Client: The target is an RNA polymerase sigma-70 region 3 domain-containing protein from Myxococcota, possibly just one domain of it.

Target sequence: MSGLRPELAALVEDLVRGTAKGDSITLDAVGEAIGTRAIAPPEIDAMLSAIEARGRRVVSAEGGRGELHLKSVVAAARELRTELGRPPRPDEIAARAGLTTAEVQHALALARIMQR

Starting minibinder, 94 residues: SRILRFSAESDAKYANNILILNELRATYSDGGTPKMYEKDGRLFIEVDADNPEAVENMKEILRVFIKRYKNSDDPKVQKMVKGAEEIIKEVESQ

The predicted pose of the binder on its target:
Amino acid sequence: MSGLRPELAALVEDLVRGTAKGDSITLDAVGEAIGTRAIAPPEIDAMLSAIEARGRRVVSAEGGRGELHLKSVVAAARELRTELGRPPRPDEIAARAGLTTAEVQHALALARIMQR
Amino acid sequence: SRILRFSAESDAKYANNILILNELRATYSDGGTPKMYEKDGRLFIEVDADNPEAVENMKEILRVFIKRYKNSDDPKVQKMVKGAEEIIKEVESQ
């Protein structure tokens, strides 16, 4: 069973409840639902997979805000990994890159979709 | 340790996708990753052949790129797809 913690599973249920099977859910909506919560990138991937398992498609708007920030988010994350000796949290990346946590989480979700 | 070096003709826009994927794996993976960079229209890759995790990470990054662009009409990206396929084939022949 996927190991989504209860508050993340509840966010997935809220997103799914507002839609029908076959509908699309945007990365913007996922990022807004997460808000400023502490969440690791593997947890983002688990949320996206859970949404897809419920018959919805997760989509990114072309030319969206996540692409605008992606290079700086990835660069800041790599710098922080070296400094901290562990993967950085999204709020730590946000502070380094001069972005909001939501903008960072949106960019990281896009990057996880690029790896799929 | 034995460092394998590859290079391929690249377009800076498409090389950036590969570089981002490598940086993500380097940030969120405990395993080794290849060194990748773009310079003057070429993508360069260096990997420790004696680190199987780094080799696998290199191949997975290239496979993602190939999957995304194999059906593109752009001849520049098709050259990159063929280059990525050749690198995977070469490293698997070790």

Where do they meet?

Consultant: All structures and binding outcomes here are computed, not measured. The binder's first helix lays Ile20, Leu21 and Leu24 against a largely nonpolar target surface of Leu70, Val74, Ala111 and Met114. Binder Glu23 and Asp30 form salt bridges with target Arg78 and Arg81. The second helix meets the target's end, Met114 to Arg116.

Client: What happens if binder Lys13 goes to Arg and Thr27 to Leu?

Consultant: That design is expected to be a much weaker binder, with no reliable placement on the target. Lys13 has no steady contact to lose, whereas Thr27 nestles against target Ala77 and Pro88 and hydrogen-bonds to Arg81 through its backbone. Leucine may be too bulky there, though the paired replacements prevent a firm attribution.

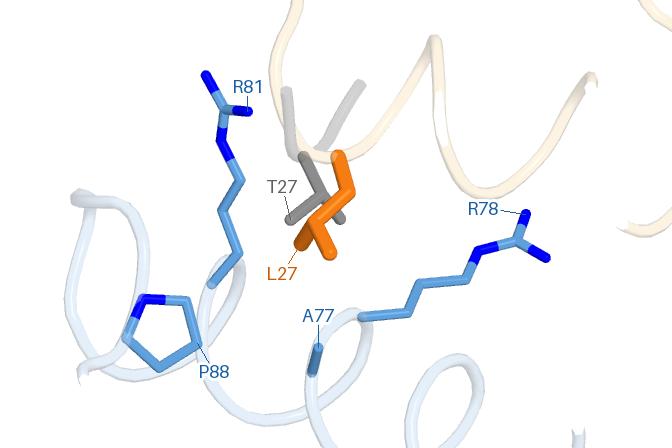
Binder Thr27 to Leu near target Ala77, Arg81 and Pro88, with old side chains gray, new ones orange and target residues blue. Dashes in these pictures mark polar contacts in a single prediction; the text goes by what most predictions agree on, which may be fewer bonds.

Client: How about Arg25 to Trp with Lys67 to Asp?

Consultant: A much weaker binder is expected, and its position is uncertain. On the first helix, Arg25 only grazes target Gln115; on the second, Lys67 hydrogen-bonds to the backbone of target Arg116. Aspartate cannot donate that bond, and tryptophan may be hard to accommodate.

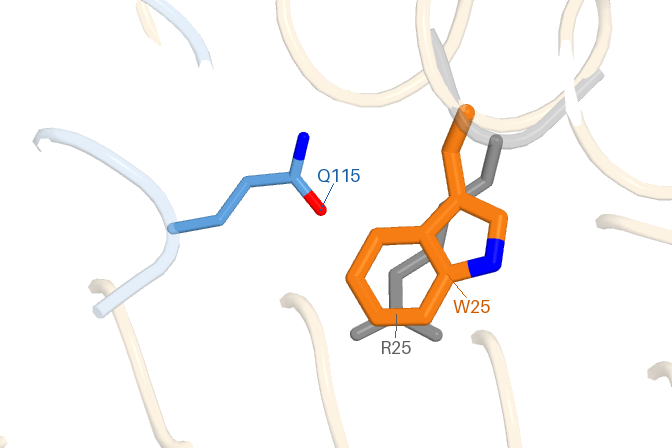
Arg25 to Trp, overlaid on the earlier pose, beside target Gln115.

Client: And Leu24 to Ser with Arg68 to Ser?

Consultant: This is expected to bind far more weakly, without a dependable pose. Leu24 covers target Val74 and Ala111, while Arg68 lies along target Met114 and hydrogen-bonds to its backbone. Small, polar serines probably leave both surfaces uncovered.

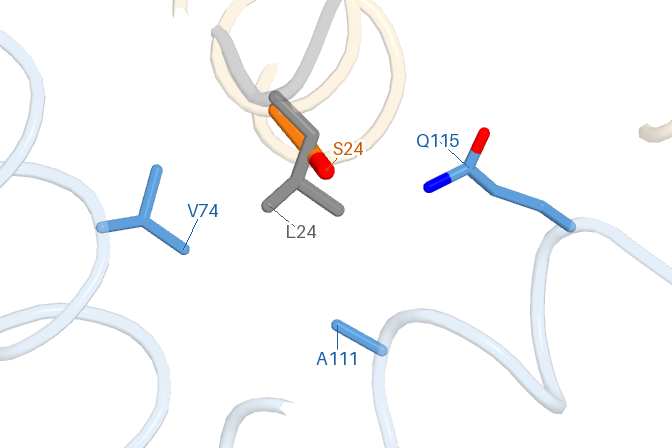
Leu24 to Ser, overlaid on the earlier pose, near target Val74, Ala111 and Gln115.

Client: What about Val64 to Ser and Lys67 to Gln, on the second helix?

Consultant: The pair is expected to make a stronger binder, and both carry forward into the best design so far. Ser64 keeps valine's contact with target Gln115 and adds a hydrogen bond to its backbone. Gln67 rests against target Arg116, giving up lysine's hydrogen bond. First-helix contacts shift too, with Ile20 gaining target Lys71 and Val74 and Leu24 losing Ala111. The new bond may help, but neither replacement can be credited alone.

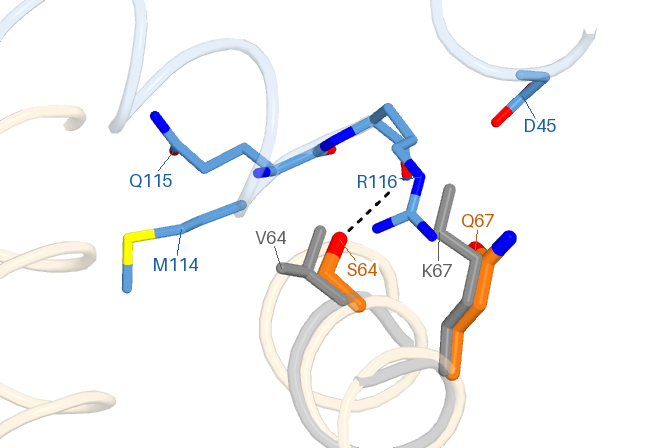
Val64 to Ser and Lys67 to Gln, with the old binder overlaid on the new pose, near target Gln115 and Arg116.

Client: From there, what do Arg25 to Thr and Thr27 to Trp do?

Consultant: They are expected to give a much weaker binder, which finds no clear docking position. In the best design so far, Arg25 hydrogen-bonds to target Gln115, a reach threonine probably lacks. Tryptophan also brings a large ring to the spot where Thr27 meets target Ala77, so crowding is plausible.

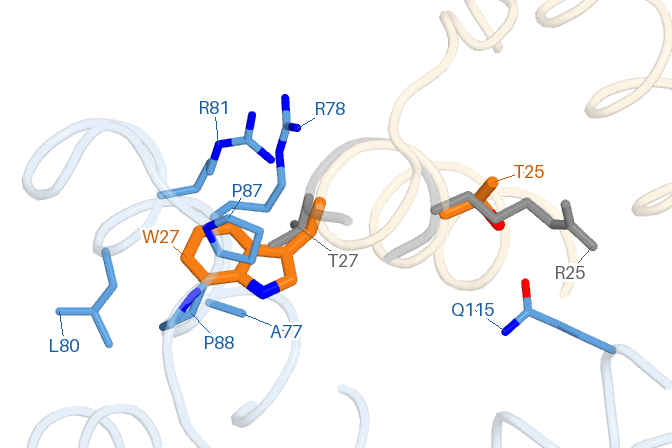
Thr27 to Trp and Arg25 to Thr, overlaid on the earlier pose, near target Ala77, Arg81 and Gln115.

Client: What about Thr27 to Ser with Tyr69 to Phe?

Consultant: Expect a far weaker binder, with no trustworthy pose. Serine lacks the methyl group that may help Thr27 fit against target Ala77. Phenylalanine lacks the hydroxyl of second-helix Tyr69, which hydrogen-bonds to target Ser60 and Glu62. Either small deletion could matter.

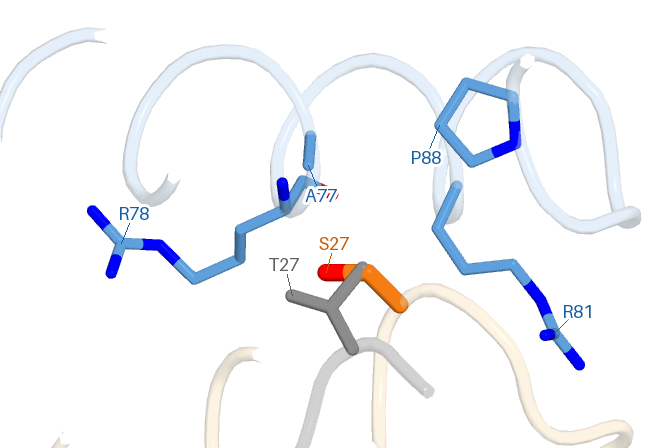
Thr27 to Ser near target Ala77, Arg78, Arg81 and Pro88.

Client: Suppose Leu21 goes to Met and Gln67 to Phe?

Consultant: The design is expected to be a weaker binder. Met21 keeps target Met114 and Gln115 but trades Ala111 for Leu70. Phe67 still touches target Arg116 and adds the target's Leu27 and Leu48. Meanwhile, binder Arg25 and Tyr28 lose hydrogen bonds to target Gln115 and Pro88. The extra nonpolar contact may come at the cost of the first helix's fit.

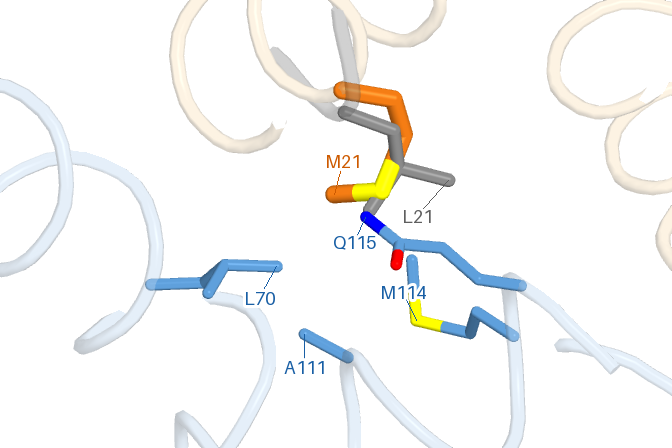
Leu21 to Met among target Leu70, Ala111, Met114 and Gln115.

Client: And Arg68 to Phe with Tyr69 to Asn?

Consultant: Here the expectation is a much weaker binder. Phe68 touches target Leu27, Leu48, Val58 and Arg116, but loses arginine's contact and backbone hydrogen bond with Met114. Asn69 keeps a hydrogen bond to target Ser60 and loses Glu62. New hydrogen bonds from binder Ser64 and Gln67 apparently do not compensate.

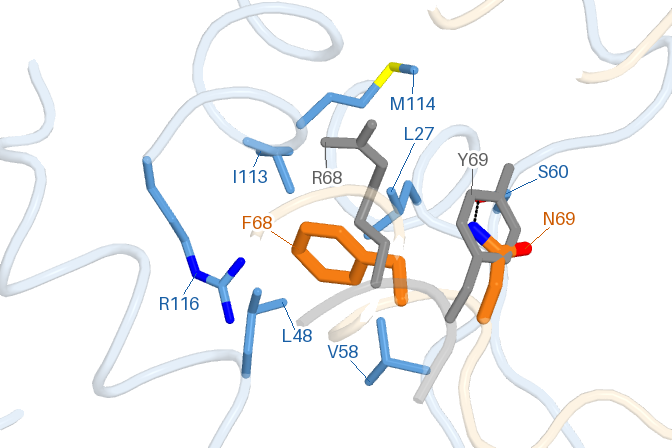
Arg68 to Phe and Tyr69 to Asn near target Leu27, Leu48, Ser60 and Met114.

Client: How do Glu23 to Phe and Arg25 to Lys fare?

Consultant: They are expected to leave a far weaker binder that cannot be placed reliably. Phenylalanine cannot form Glu23's salt bridge with target Arg78. Lysine keeps Arg25's charge, but its shorter reach may not preserve the hydrogen bond to target Gln115.

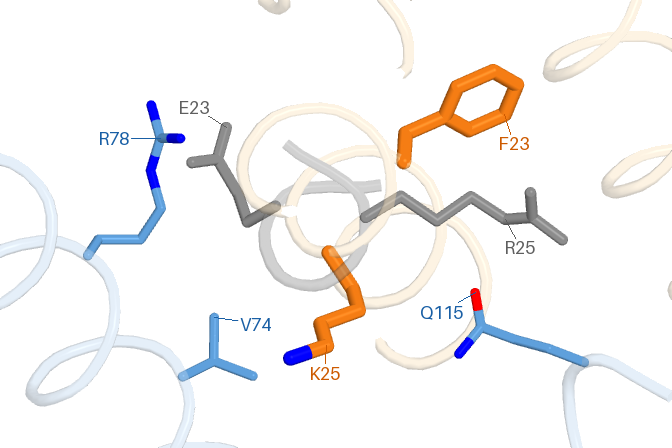
Arg25 to Lys and Glu23 to Phe, overlaid on the earlier pose, near target Arg78 and Gln115.

Client: What comes of Asn17 to Glu and Asp73 to Lys?

Consultant: A stronger binder is expected, so both join the best design so far. On the first helix, Asn17 only brushes target Glu67 and Met114; Glu17 settles against Met114, although its charge is close to the like charge of Glu67. Binder position 73, in a loop, has no steady target contact either way. Binder Lys13 gains a salt bridge with target Glu62 as Tyr69 loses its hydrogen bond there. These contacts only partly explain the gain.

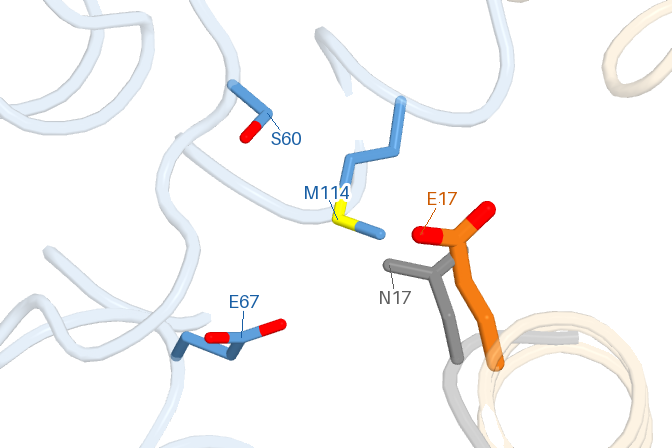
Asn17 to Glu near target Ser60, Glu67 and Met114.

Client: What about Glu23 to Arg with Arg25 to Ile?

Consultant: That is expected to be a much weaker binder, with its pose unresolved. Arginine puts a positive charge where Glu23 pairs with target Arg78, probably turning attraction into repulsion. Isoleucine's side chain cannot supply Arg25's hydrogen bond to target Gln115.

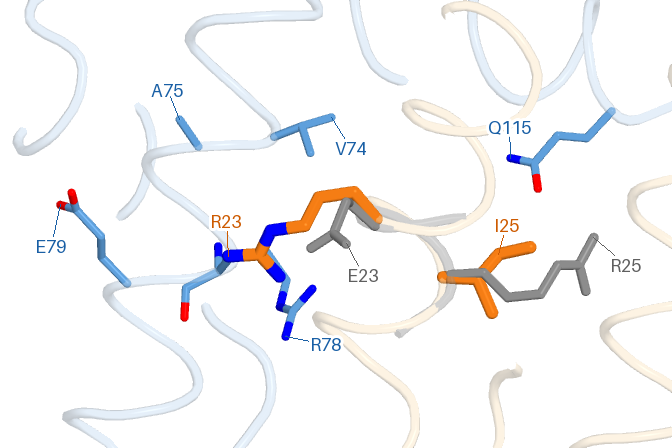
Glu23 to Arg and Arg25 to Ile, overlaid on the earlier pose, near target Arg78 and Gln115.

Client: And Gln67 to Lys with Lys76 to Glu?

Consultant: This design is expected to be a stronger binder and becomes the best design so far, keeping both replacements. Gln67 scarcely reaches target Asp45, whereas the restored lysine forms a salt bridge with it and lies against target Arg116 despite their like charges. Binder position 76, on the third helix, makes no steady target contact before or after. The bridge is the likelier explanation, though it is not isolated.

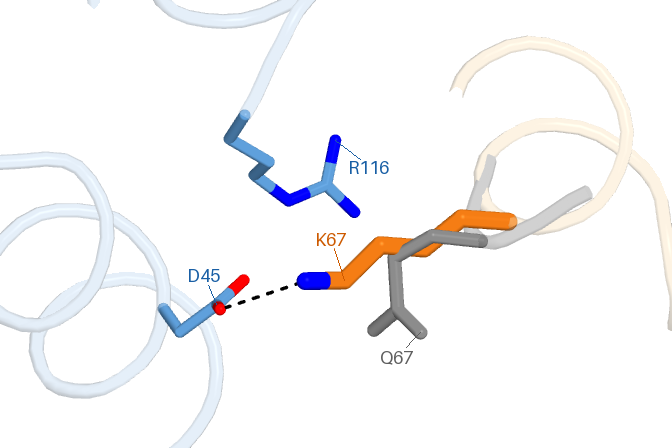
Gln67 to Lys near target Asp45 and Arg116.

Client: What if Tyr28 goes to Phe and Arg68 to Gln?

Consultant: The result is expected to be a much weaker binder. Tyr28 rests on target Pro87 and hydrogen-bonds to the backbone of Pro88; without the hydroxyl, Phe28 only skims that area. Gln68 likewise loses arginine's backbone bond to target Met114 and touches it only lightly. Both ends of the interface seem to lose an anchor.

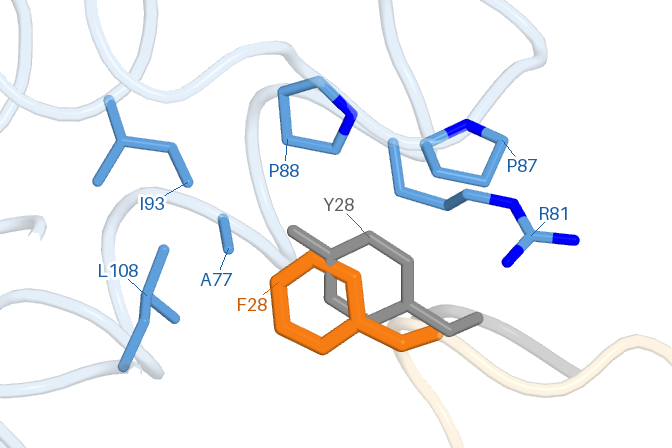
Tyr28 to Phe near target Pro87, Pro88, Ile93 and Leu108.

Client: How about Glu23 to Tyr and Ser64 to Tyr?

Consultant: A far weaker binder is expected, with no settled position. Tyr23 gives up the charge that pairs with target Arg78. Tyr64 puts a large ring where little Ser64 sits against target Gln115, and may not fit.

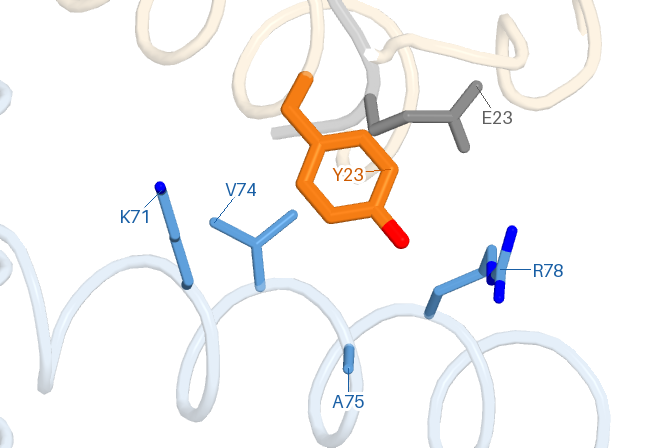
Glu23 to Tyr near target Lys71, Val74 and Arg78.

Client: And Glu23 to Phe with Lys67 to Gln?

Consultant: Together they are expected to make a much weaker binder, lacking a credible pose. They remove the charges that pair with target Arg78 and Asp45. Since Gln67 is compatible with a defined pose in earlier designs, suspicion falls mainly on Phe23.

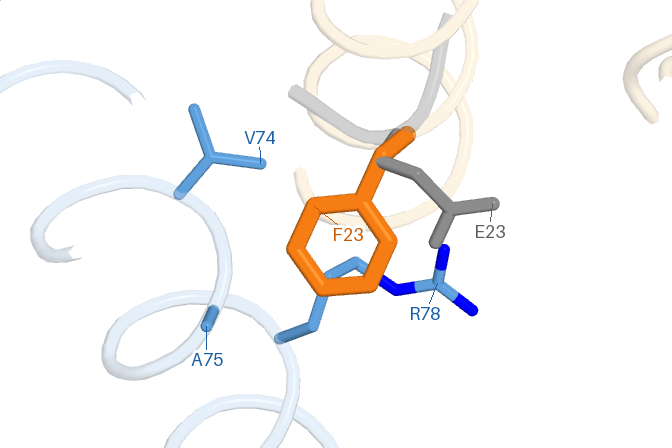
Glu23 to Phe, overlaid on the earlier pose, near target Val74, Ala75 and Arg78.

Client: What do Ile20 to Lys and Arg68 to Glu give?

Consultant: Expect a far weaker binder, with no convincing placement. Ile20 sits against target Leu70, Lys71 and Val74, where lysine would bring a charge onto a mostly nonpolar patch beside another lysine. Glutamate cannot donate Arg68's hydrogen bond to the backbone of target Met114.

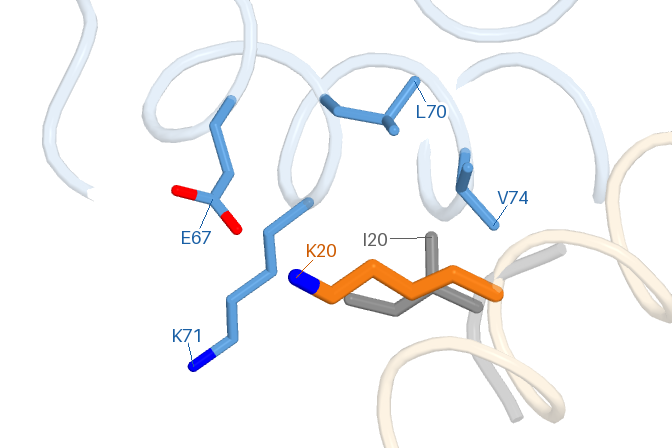
Ile20 to Lys near target Glu67, Leu70, Lys71 and Val74.

Client: What about Glu17 to Arg with Glu23 to Arg?

Consultant: This is expected to be a much weaker binder, and its pose is again uncertain. Glu17 touches target Met114 near Glu67, so arginine could in principle suit the local charge. Arg23, however, would face target Arg78 in place of a salt bridge, probably outweighing any benefit.

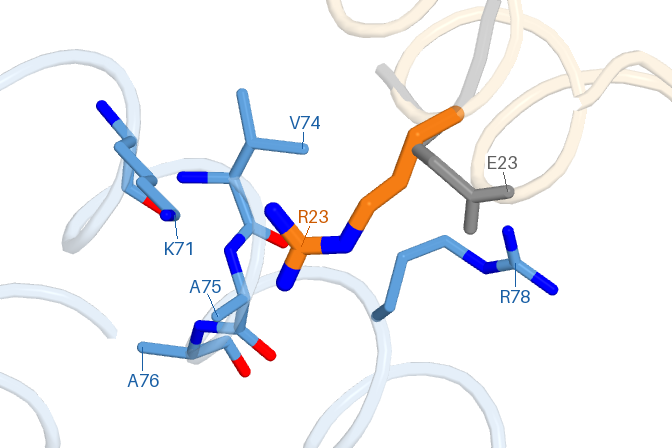
Glu23 to Arg, overlaid on the earlier pose, near target Lys71, Val74 and Arg78.

Client: Which design is best overall?

Consultant: The one carrying Asn17 to Glu, Val64 to Ser, Asp73 to Lys and Lys76 to Glu, with position 67 back at lysine. It is expected to be a much stronger binder than the start, and its interface is predicted with confidence.

Final sequence: SRILRFSAESDAKYANEILILNELRATYSDGGTPKMYEKDGRLFIEVDADNPEAVENMKEILRSFIKRYKNSKDPEVQKMVKGAEEIIKEVESQ

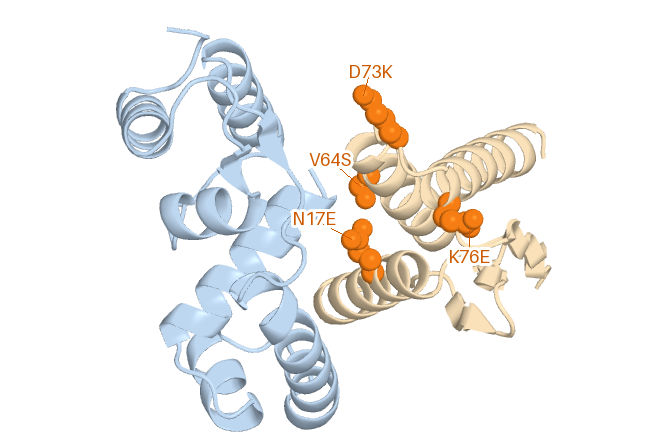
The whole final complex, with the target pale blue, the binder pale orange and side chains that differ from the start as orange spheres.

Client: So what does this target want from a binder?

Consultant: The predictions favor a first helix with nonpolar Ile20, Leu21 and Leu24 covering target Leu70, Val74, Leu108, Ala111 and Met114, and compact Thr27 against Ala77. Around that core they favor complementary charges: binder Glu23 and Asp30 for target Arg78 and Arg81, and binder Lys13 and Lys67 for target Glu62 and Asp45. They also favor a small serine at binder position 64, and hydrogen-bond donors in Arg25, Tyr28 and Arg68, reaching target Gln115 and the backbones of Pro88 and Met114.

Because the replacements come in pairs, each preference is an inference. Still, the predictions argue against removing the acid at binder position 23, resizing Thr27, making 20 or 24 polar, or trading the hydrogen bonds of Arg25, Tyr28 and Arg68 for extra nonpolar contact.